Side-chain changes in a nanobody against an SIS domain protein

The target was an SIS domain-containing protein from a Phycisphaerae bacterium, and the binder was a nanobody of 123 residues.

Target sequence: MKSHSDHSAAMTRAIEEAGRVPALMMQRVDVLSSVADLLISRLREERKVLTCGNGGSAAEASHLAEELVGRFRADRRALPAVCLCADAAALTCIANDWDYAEVFARQVEAHGAAGDVLIALSTSGRSPSIVRALERGRQRGLTTVGLLGSAGSPAQPLCDLSLTLDGLSAARVQEAHLLAIHLLLEQIDAAFAA

Starting nanobody: QVQLQESGGGLVQAGGSLRLTCALSERLRFAPALGWFRQPPGKEREFVASLYRIRGSTHYTDSVKGRFTISRDNAENTLYLQMNSLKTEDTAVYYCAASGQSEGPESEEYDYWGQGTQVTVSS

Modelled complex:
């Protein structure tokens, strides 16, 4: 019979790895501040934010867009954001008729305008759907932001600004991405407070 | 598509001054780190100076400290390198560069590069 200590040891190691996130994120405050400044500037110019990601990063992309349209903590006006993961009919149509690699890029083509911001979340930075979305965003004059994992991924050179996090598993990267999302939303809420 | 464009290079006598200019595209307005690099004849490209946007801190390679100043005009979205007391060993192609990624040690990777401008310092 296997003991509960196998689970406990594995969870302890994962929690210890997660304990590295604050120090790594402290080293990223300048890029996070730059992303916040970008978003505040473009939202004041009546531009919109598009978000995309796969799997757990799709959930985080949706959270970011929802908190802009709604609010995070402070009462403020609704801010224009669209999560490209939200329309299941669009996703299935594009995947079926073209390729899953195009599911976000085609929506960037339909919804993106020059001066808008595309925020792509990808722990690997390798997913073809993310790479093609970023390529299409650049082609259409959007500023591209990546919340990524390890440096050196194919997505990174396609991002005008990127958060990279070396030495973390995908799960820990997504935890750091959630922290980044909340930090950005706090700054945006403060900038637009009524 | 060109995102950084250097200008202001040329021929100058030792002891003279030159100001390099780098025009940044709108896409790079909020880049967290900007820098100047140079490639002397027959040598590898080397770091010269960097500027971090939020903190305003600047960093220089030892051979240029006190002679070169990196600065930025946010309104014109332009990066400068003021080079004073020039020496023949400052002869190089100078490149401006931008990083759009997280802050790290001074060995930060730069994602975007200009085409370069030649600086020649004659004795």
């Amino acid at each position: 019979m296997k003991s509960h200590s196998d689970h406990s040891a594995a969870m302890t190691r994962a929690i210890e790895e997660a304990g590295r996130v604050p120090a790594l994120m402290m080293q990223r405050v300048d890029v996070l501040s730059s992303v916040a400044d970008l978003l505040i500037s473009r939202l004041r110019e009546e531009r919109k934010v598009l978000t995309c990601g796969n799997g757990g990063s799709a959930a985080e992309a949706s959270h970011l867009a929802e908190e802009l349209v709604g609010r995070f903590r402070a009462d403020r006006r609704a801010l224009p954001a669209v999560c490209l993961c939200a329309d299941a009919a669009a996703l299935t149509c594009i995947a079926n008729d073209w390729d899953y690699a195009e599911v976000f890029a085609r929506q960037v083509e339909a919804h993106g305008a020059a001066g808008d911001v595309l925020i792509a979340l990808s722990t690997s930075g390798r997913s073809p759907s993310i790479v093609r979305a970023l390529e299409r965003g650049r082609q259409r004059g959007l500023t591209t932001v990546g919340l990524l994992g390890s440096a050196g991924s194919p997505a990174q050179p396609l991002c005008d600004l990127s958060l990279t996090l070396d030495g973390l598993s995908a799960a820990r990267v997504q935890e750091a991405h959630l922290l980044a999302i909340h930090l950005l939303l706090e700054q945006i809420d403060a900038a637009f407070a009524a | 598509q060109v995102q950084l464009q250097e200008s202001g290079g040329g021929l100058v006598q030792a002891g003279g001054s030159l100001r390099l200019t780098c025009a940044l595209s709108e896409r790079l307005r909020f880049a967290p780190a900007l820098g100047w690099f140079r490639q002397p004849p027959g040598k590898e490209r080397e770091f010269v100076a960097s500027l971090y946007r939020i903190r305003g801190s600047t960093h220089y390679t030892d051979s240029v400290k006190g002679r070169f100043t990196i600065s930025r005009d946010n309104a014109e979205n332009t990066l400068y390198l003021q080079m004073n007391s020039l020496k023949t060993e400052d002869t190089a192609v100078y490149y401006c560069a931008a990083s759009g990624q997280s802050e790290g040690p001074e060995s930060e990777e730069y994602d975007y590069w200009g085409q370069g401008t030649q600086v020649t310092v004659s004795s």

The site combined a helical stretch of the target, running from Gln27 to Arg42, with a neighbouring region that included Arg138, Gln156 and residues from Cys159 to Asp166. All three of the nanobody's binding loops, CDR1, CDR2 and CDR3, reached it. Numbering is sequential along each chain and follows no antibody scheme. Every structure and effect described here was computed rather than measured. Each mutant was built on, and compared with, the running best, initially the starting nanobody.

1. With phenylalanine in place of Tyr112 in CDR3, the binder was predicted to bind far better. The tyrosine had hydrogen-bonded to the backbone of target Cys159, whereas phenylalanine packed against target Asp160, and binder Pro32 lost its packing on target Asp30. A polar group must shed water to enter an interface, and the hydroxyl's bond may not have repaid that cost. This mutant became the running best.

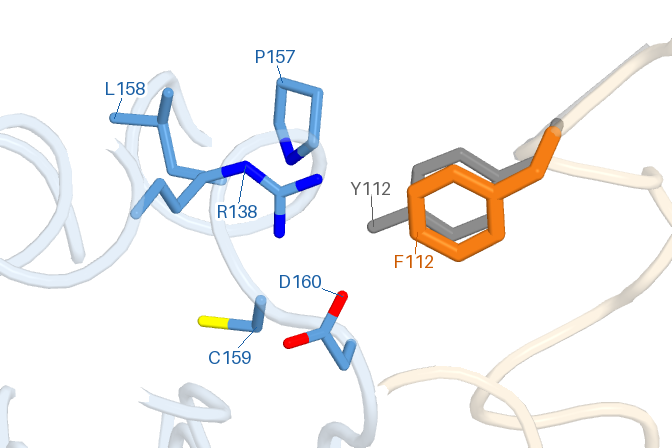
Phenylalanine in place of Tyr112 near target Cys159 and Asp160, with the old side chain gray, the new one orange and target residues blue. These views use one predicted model apiece and draw its polar contacts as dashes; the text follows the consensus of the predictions, so the two can differ.

2. Bearing glutamate in place of Phe112, the binder bound less strongly in the prediction. Glutamate gained a salt bridge to target Arg138 but put its negative charge beside target Asp160, where the ring had packed. Binder Gln3 also lost a hydrogen bond to Arg138. Repulsion and lost packing apparently outweighed the new ion pair.

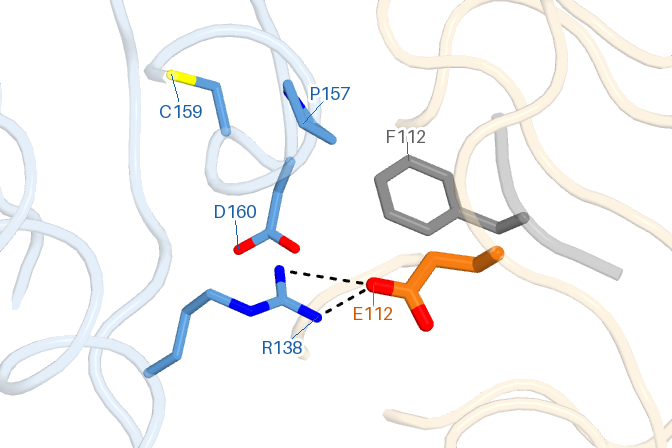
Glutamate in place of Phe112, with target Arg138 and Asp160.

3. Predicted binding strength with valine in place of Arg27, in CDR1, was far below that of the running best. The arginine had formed a salt bridge with target Asp160, hydrogen-bonded to the backbone of target Leu142, and packed on Asp160 and target Arg138, despite sharing the latter's charge. The mutant could not be placed reliably, perhaps because valine has neither the reach nor the polar tip for those contacts.

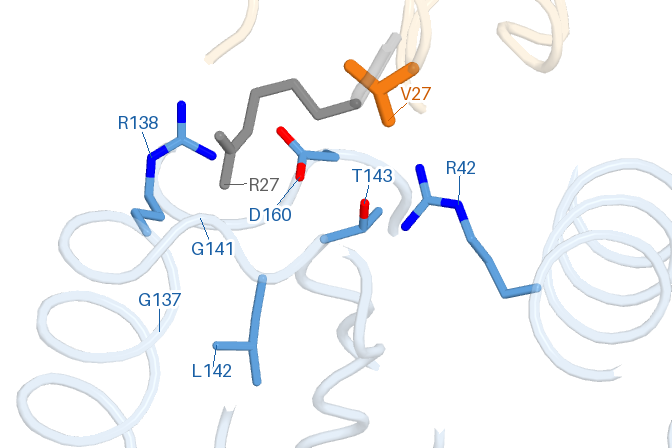
Valine in place of Arg27, with target Arg138, Leu142 and Asp160.

4. With valine in place of Ala31, serine in place of Arg55 and tyrosine in place of Phe112, the binder was expected to bind far worse. Position 31 in CDR1 only grazed the target either way. In CDR2, serine gave up the arginine's packing and salt bridge with target Asp30. Tyrosine exchanged packing on target Asp160 for its earlier bond to target Cys159, and binder Pro32 again packed on Asp30. The first mutant suggested that tyrosine contributed to the decline, but the swaps were not separated here.

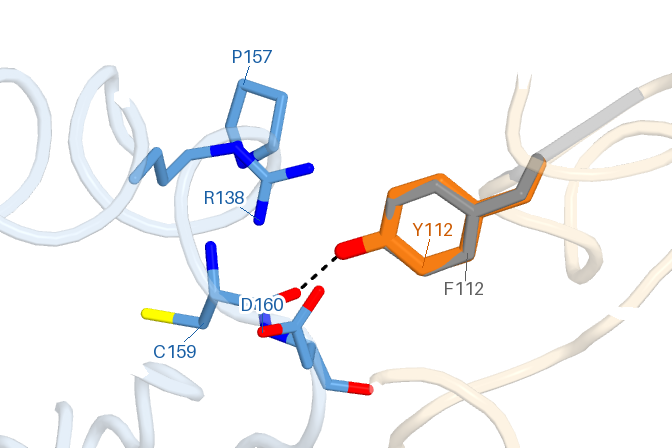
Tyrosine in place of Phe112, with target Cys159 and Asp160.

5. Carrying tyrosine in place of Arg27, the binder was modelled as binding far less strongly, and its position on the target was uncertain. Tyrosine is large and can donate a hydrogen bond, but it cannot reproduce the salt bridge to target Asp160. Bulk and a polar tip seemed insufficient without arginine's charge and flexibility.

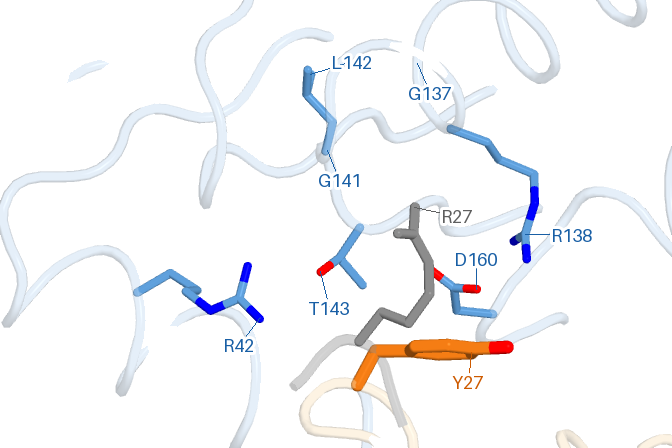
Tyrosine in place of Arg27, with target Arg138, Leu142 and Asp160.

6. Computed binding with aspartate in place of Arg55 was far weaker than for the running best. The arginine had packed against target Asp30 and paired with its charge. No dependable arrangement emerged for the mutant, but an acid here would plausibly turn that attraction into repulsion.

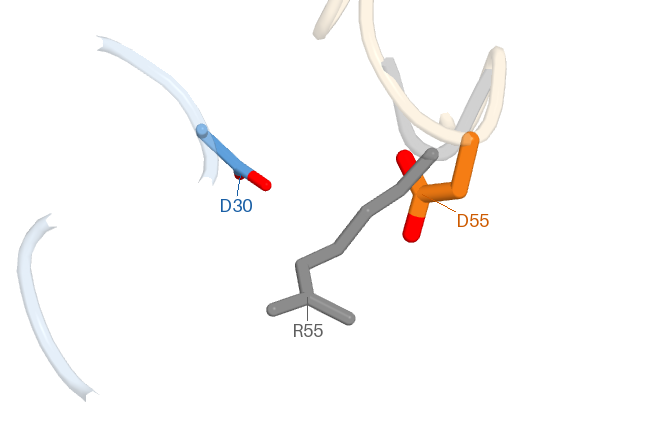
Aspartate in place of Arg55, laid onto the earlier design's pose, with target Asp30.

7. When aspartate stood in place of Phe112, the binder was predicted to bind far worse. The ring's packing on target Asp160 disappeared, as did the bond from binder Gln3 to target Arg138. Aspartate, a carbon shorter than glutamate, only brushed Arg138, so it seemed to bring the drawbacks of an acid without a compensating salt bridge.

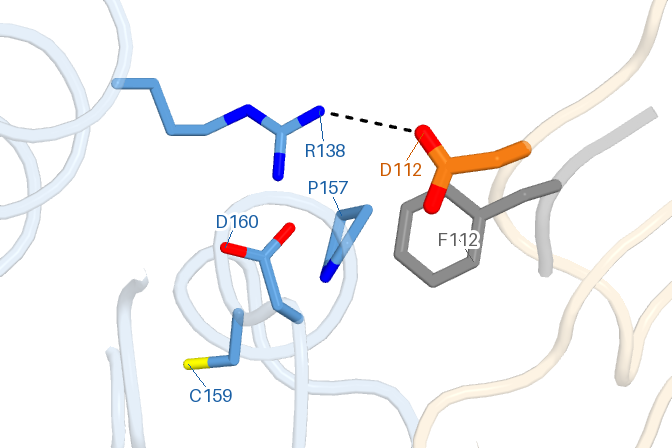
Aspartate in place of Phe112, with target Arg138 and Asp160.

8. Bearing isoleucine in place of Gly100 in CDR3, the binder had far lower predicted affinity. The glycine's backbone had hydrogen-bonded to the backbone of target Ser162, a strand residue. The mutant's placement was unreliable. Backbone pairing needs a close approach, which a branched side chain could obstruct by crowding the target or reshaping the loop.

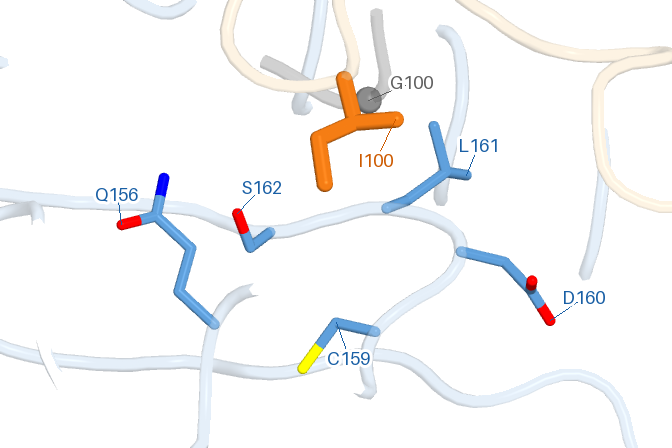
Isoleucine in place of Gly100, with target Asp160, Leu161 and Ser162.

9. Binding with leucine in place of Phe112 appeared weaker in the model than for the running best. Leucine kept no steady contact with the target, and binder Gln3 again lost its bond to target Arg138. Hydrophobicity alone was apparently not enough, and the flat ring probably suited packing against target Asp160 better.

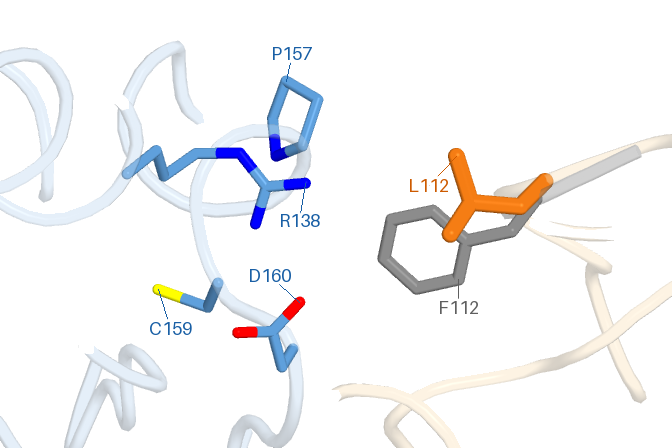
Leucine in place of Phe112, with target Arg138 and Asp160.

10. With phenylalanine in place of Arg53, threonine in place of Ile54 and isoleucine in place of Gly100, the binder was expected to bind far worse. In CDR2, Arg53 had packed on target Ser34 and Asp37, hydrogen-bonding to the first and forming a salt bridge with the second, while Ile54 had packed on target Asp30 and Ser33. No trustworthy complex emerged. The Gly100 swap had done as much alone, so the CDR2 swaps could not be judged.

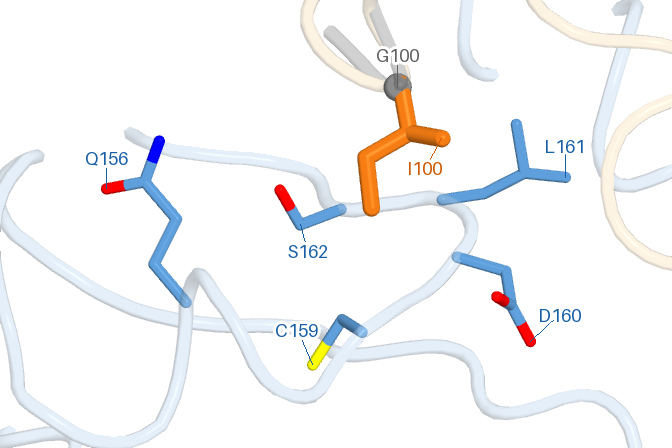
Isoleucine in place of Gly100, laid onto the earlier design's pose, with target Leu161 and Ser162.

11. Carrying arginine in place of Phe30 in CDR1, the binder bound far less strongly in the prediction. The phenylalanine had lain along the target helix, packing on Ser34, Asp37, Leu38 and Ser41, with a backbone hydrogen bond to Ser34. The mutant could not be positioned with confidence. Although Asp37 offered an opposite charge, this patch seemed to need a broad nonpolar face.

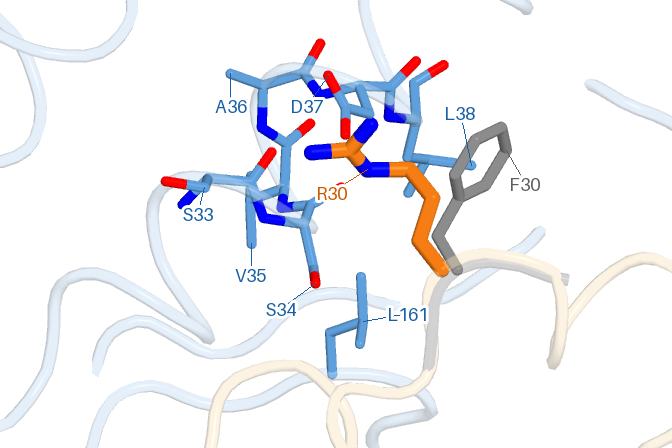
Arginine in place of Phe30, laid onto the earlier design's pose, with target Ser34, Asp37 and Leu38.

12. Predicted binding strength with lysine in place of Glu103, in CDR3, was higher than for the running best. The glutamate had packed on target Arg28 and formed a salt bridge with it, whereas lysine held no steady contact, so direct contacts did not explain the gain. A more positive binder may have suited the site's several aspartates. This mutant became the running best.

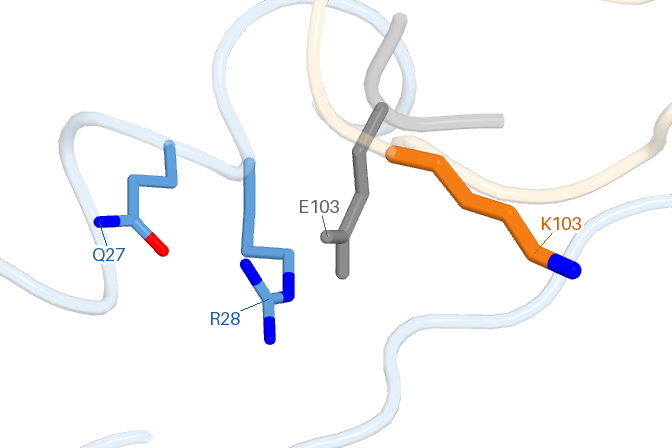
Lysine in place of Glu103, with target Gln27 and Arg28.

13. When tyrosine was put in place of Phe112, now alongside Lys103, the binder was predicted to bind far worse. Packing on target Asp160 again gave way to a hydrogen bond with the backbone of target Cys159. This reversal of the first swap supported the inference that the bare ring fitted better than one with a polar tip.

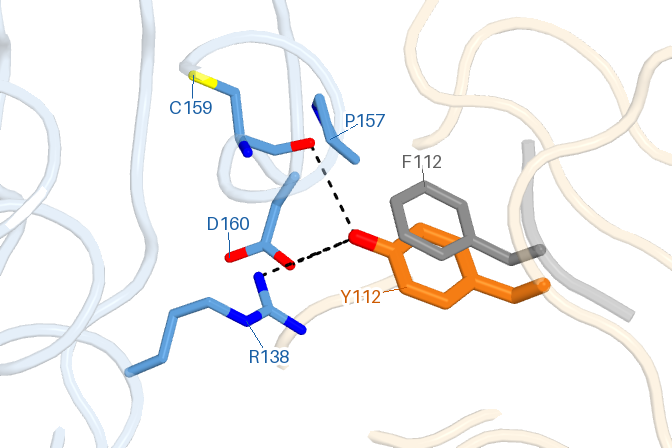
Tyrosine in place of Phe112, with target Cys159 and Asp160.

14. Bearing threonine in place of Phe30, the binder had far lower computed affinity and no well-defined position. Threonine could in principle keep the backbone bond to target Ser34, but was probably too small to cover target Asp37, Leu38 and Ser41. As with arginine, the missing ring was the likely cause.

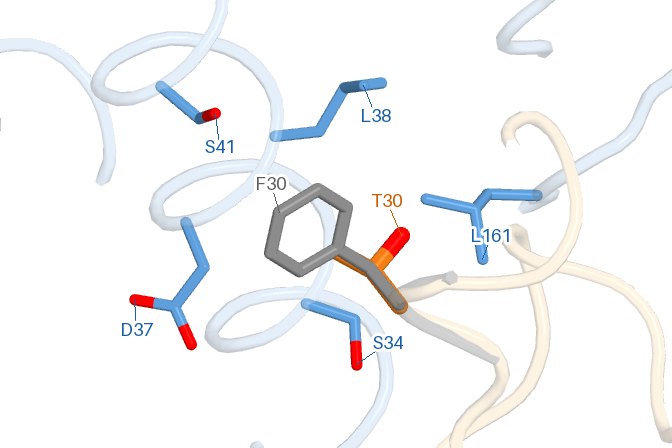
Threonine in place of Phe30, laid onto the earlier design's pose, with target Asp37, Leu38 and Ser41.

15. With valine in place of Ala31, serine in place of Leu34 and arginine in place of Ile54, modelled binding was stronger than for the running best. Binder position 31 still only grazed the target, and binder position 34 made no steady contact before or after. Arg54 exchanged the isoleucine's packing on target Asp30 and Ser33 for a salt bridge with target Asp37. Binder Pro32 gained packing on target Ser34, while binder Arg53 lost it. The added positive charge plausibly suited this acidic helix, but no swap could be credited alone. All three were carried forward in the new running best.

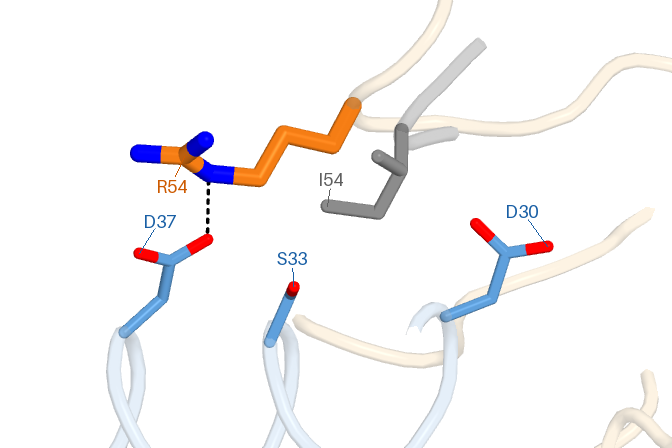
Arginine in place of Ile54, with target Asp30, Ser33 and Asp37.

16. With tyrosine in place of Asp111 in CDR3, the binder was expected to bind worse. The aspartate had scarcely reached target Gln156, whereas tyrosine hydrogen-bonded to it and packed on it and target Pro157. Binder Gln101 traded packing on Gln156 for a hydrogen bond, binder Arg54 and Arg55 gained packing on the helix, and binder Pro32 lost its packing on target Ser34. These mostly added contacts did not account for the decline.

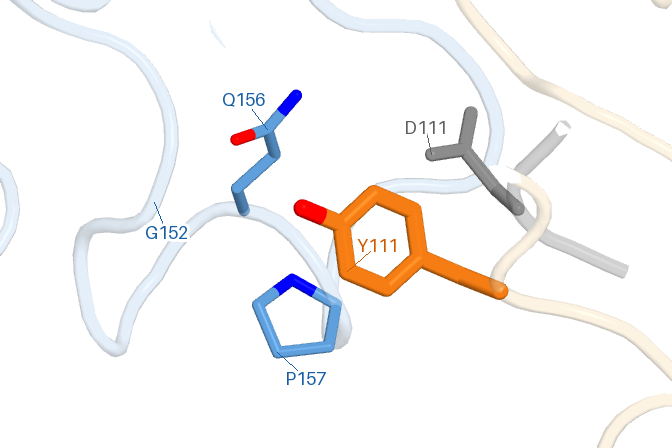
Tyrosine in place of Asp111, with target Gln156 and Pro157.

17. Carrying glycine in place of Gln101 in CDR3, the binder bound with about unchanged strength in the prediction. The glutamine had packed on target Gln156 and hydrogen-bonded to target Thr164, while glycine only skimmed target Val31 and Ser162. The side chain's net contribution therefore seemed small. The running best kept its glutamine.

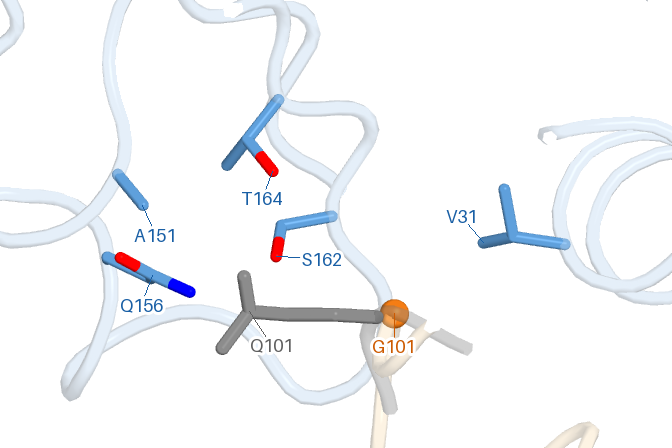
Glycine in place of Gln101, with target Gln156, Ser162 and Thr164.

18. Predicted binding strength with leucine in place of Arg27 was far lower than for the running best. Leucine made only glancing contact with target Gly141, Leu142, Thr143 and Asp160, losing the arginine's salt bridge, hydrogen bond and packing. Binder Gln101 gained a bond to target Gln156, evidently too little to compensate. As with valine and tyrosine, the lack of a long, positively charged side chain was the likely reason.

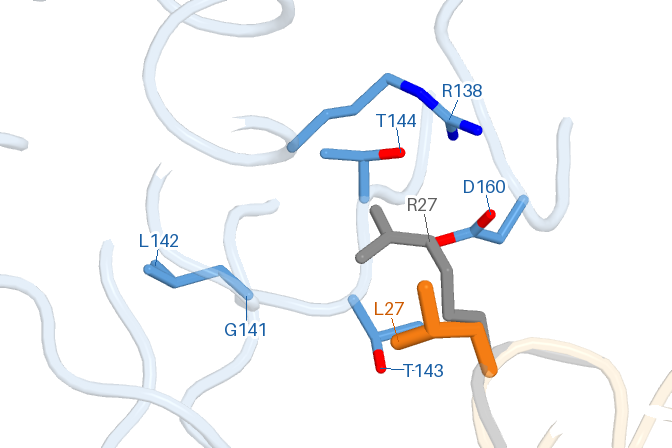
Leucine in place of Arg27, with target Arg138, Leu142 and Asp160.

The best design overall was mutant 15, which was predicted to bind far better than the starting nanobody, with a confidently modelled interface. It differed from the start by Val31, Ser34, Arg54, Lys103 and Phe112. In this complex, binder Lys103 packed on target Arg28 and formed a salt bridge with target Asp166, contacts not seen when it was introduced.

Final nanobody: QVQLQESGGGLVQAGGSLRLTCALSERLRFVPASGWFRQPPGKEREFVASLYRRRGSTHYTDSVKGRFTISRDNAENTLYLQMNSLKTEDTAVYYCAASGQSKGPESEEYDFWGQGTQVTVSS

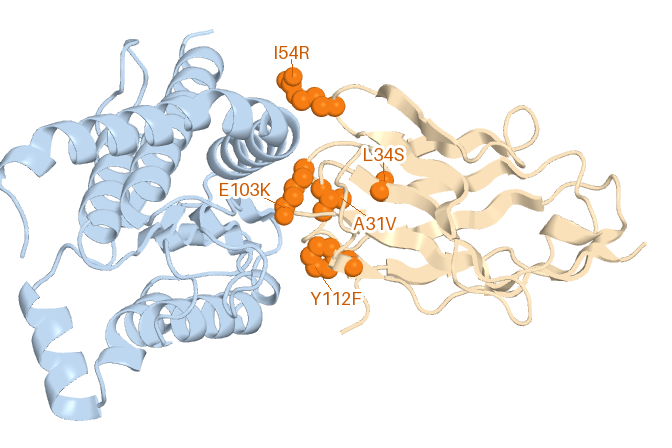
The final complex, with the target pale blue, the binder pale orange and side chains that differ from the start as orange spheres.

The predictions favored a binder that met the target's aspartates with positive charges. Arg27 paired with target Asp160 and Arg55 with target Asp30, and lysine was preferred to glutamate at position 103. Binder Arg53 and Arg54 both paired with target Asp37, and binder Glu26 with target Arg42, though none of these was tested alone. The predictions also favored plain aromatic rings at binder positions 30, against the helix around target Leu38, and 112, against target Asp160, along with glycine at 100 for backbone pairing with target Ser162. The side chain of binder Gln101 seemed dispensable. The choices to avoid in the binder were uncharged residues at 27, arginine or threonine at 30, an acid at 55, branched bulk at 100, tyrosine at 111, and tyrosine, leucine or an acid at 112.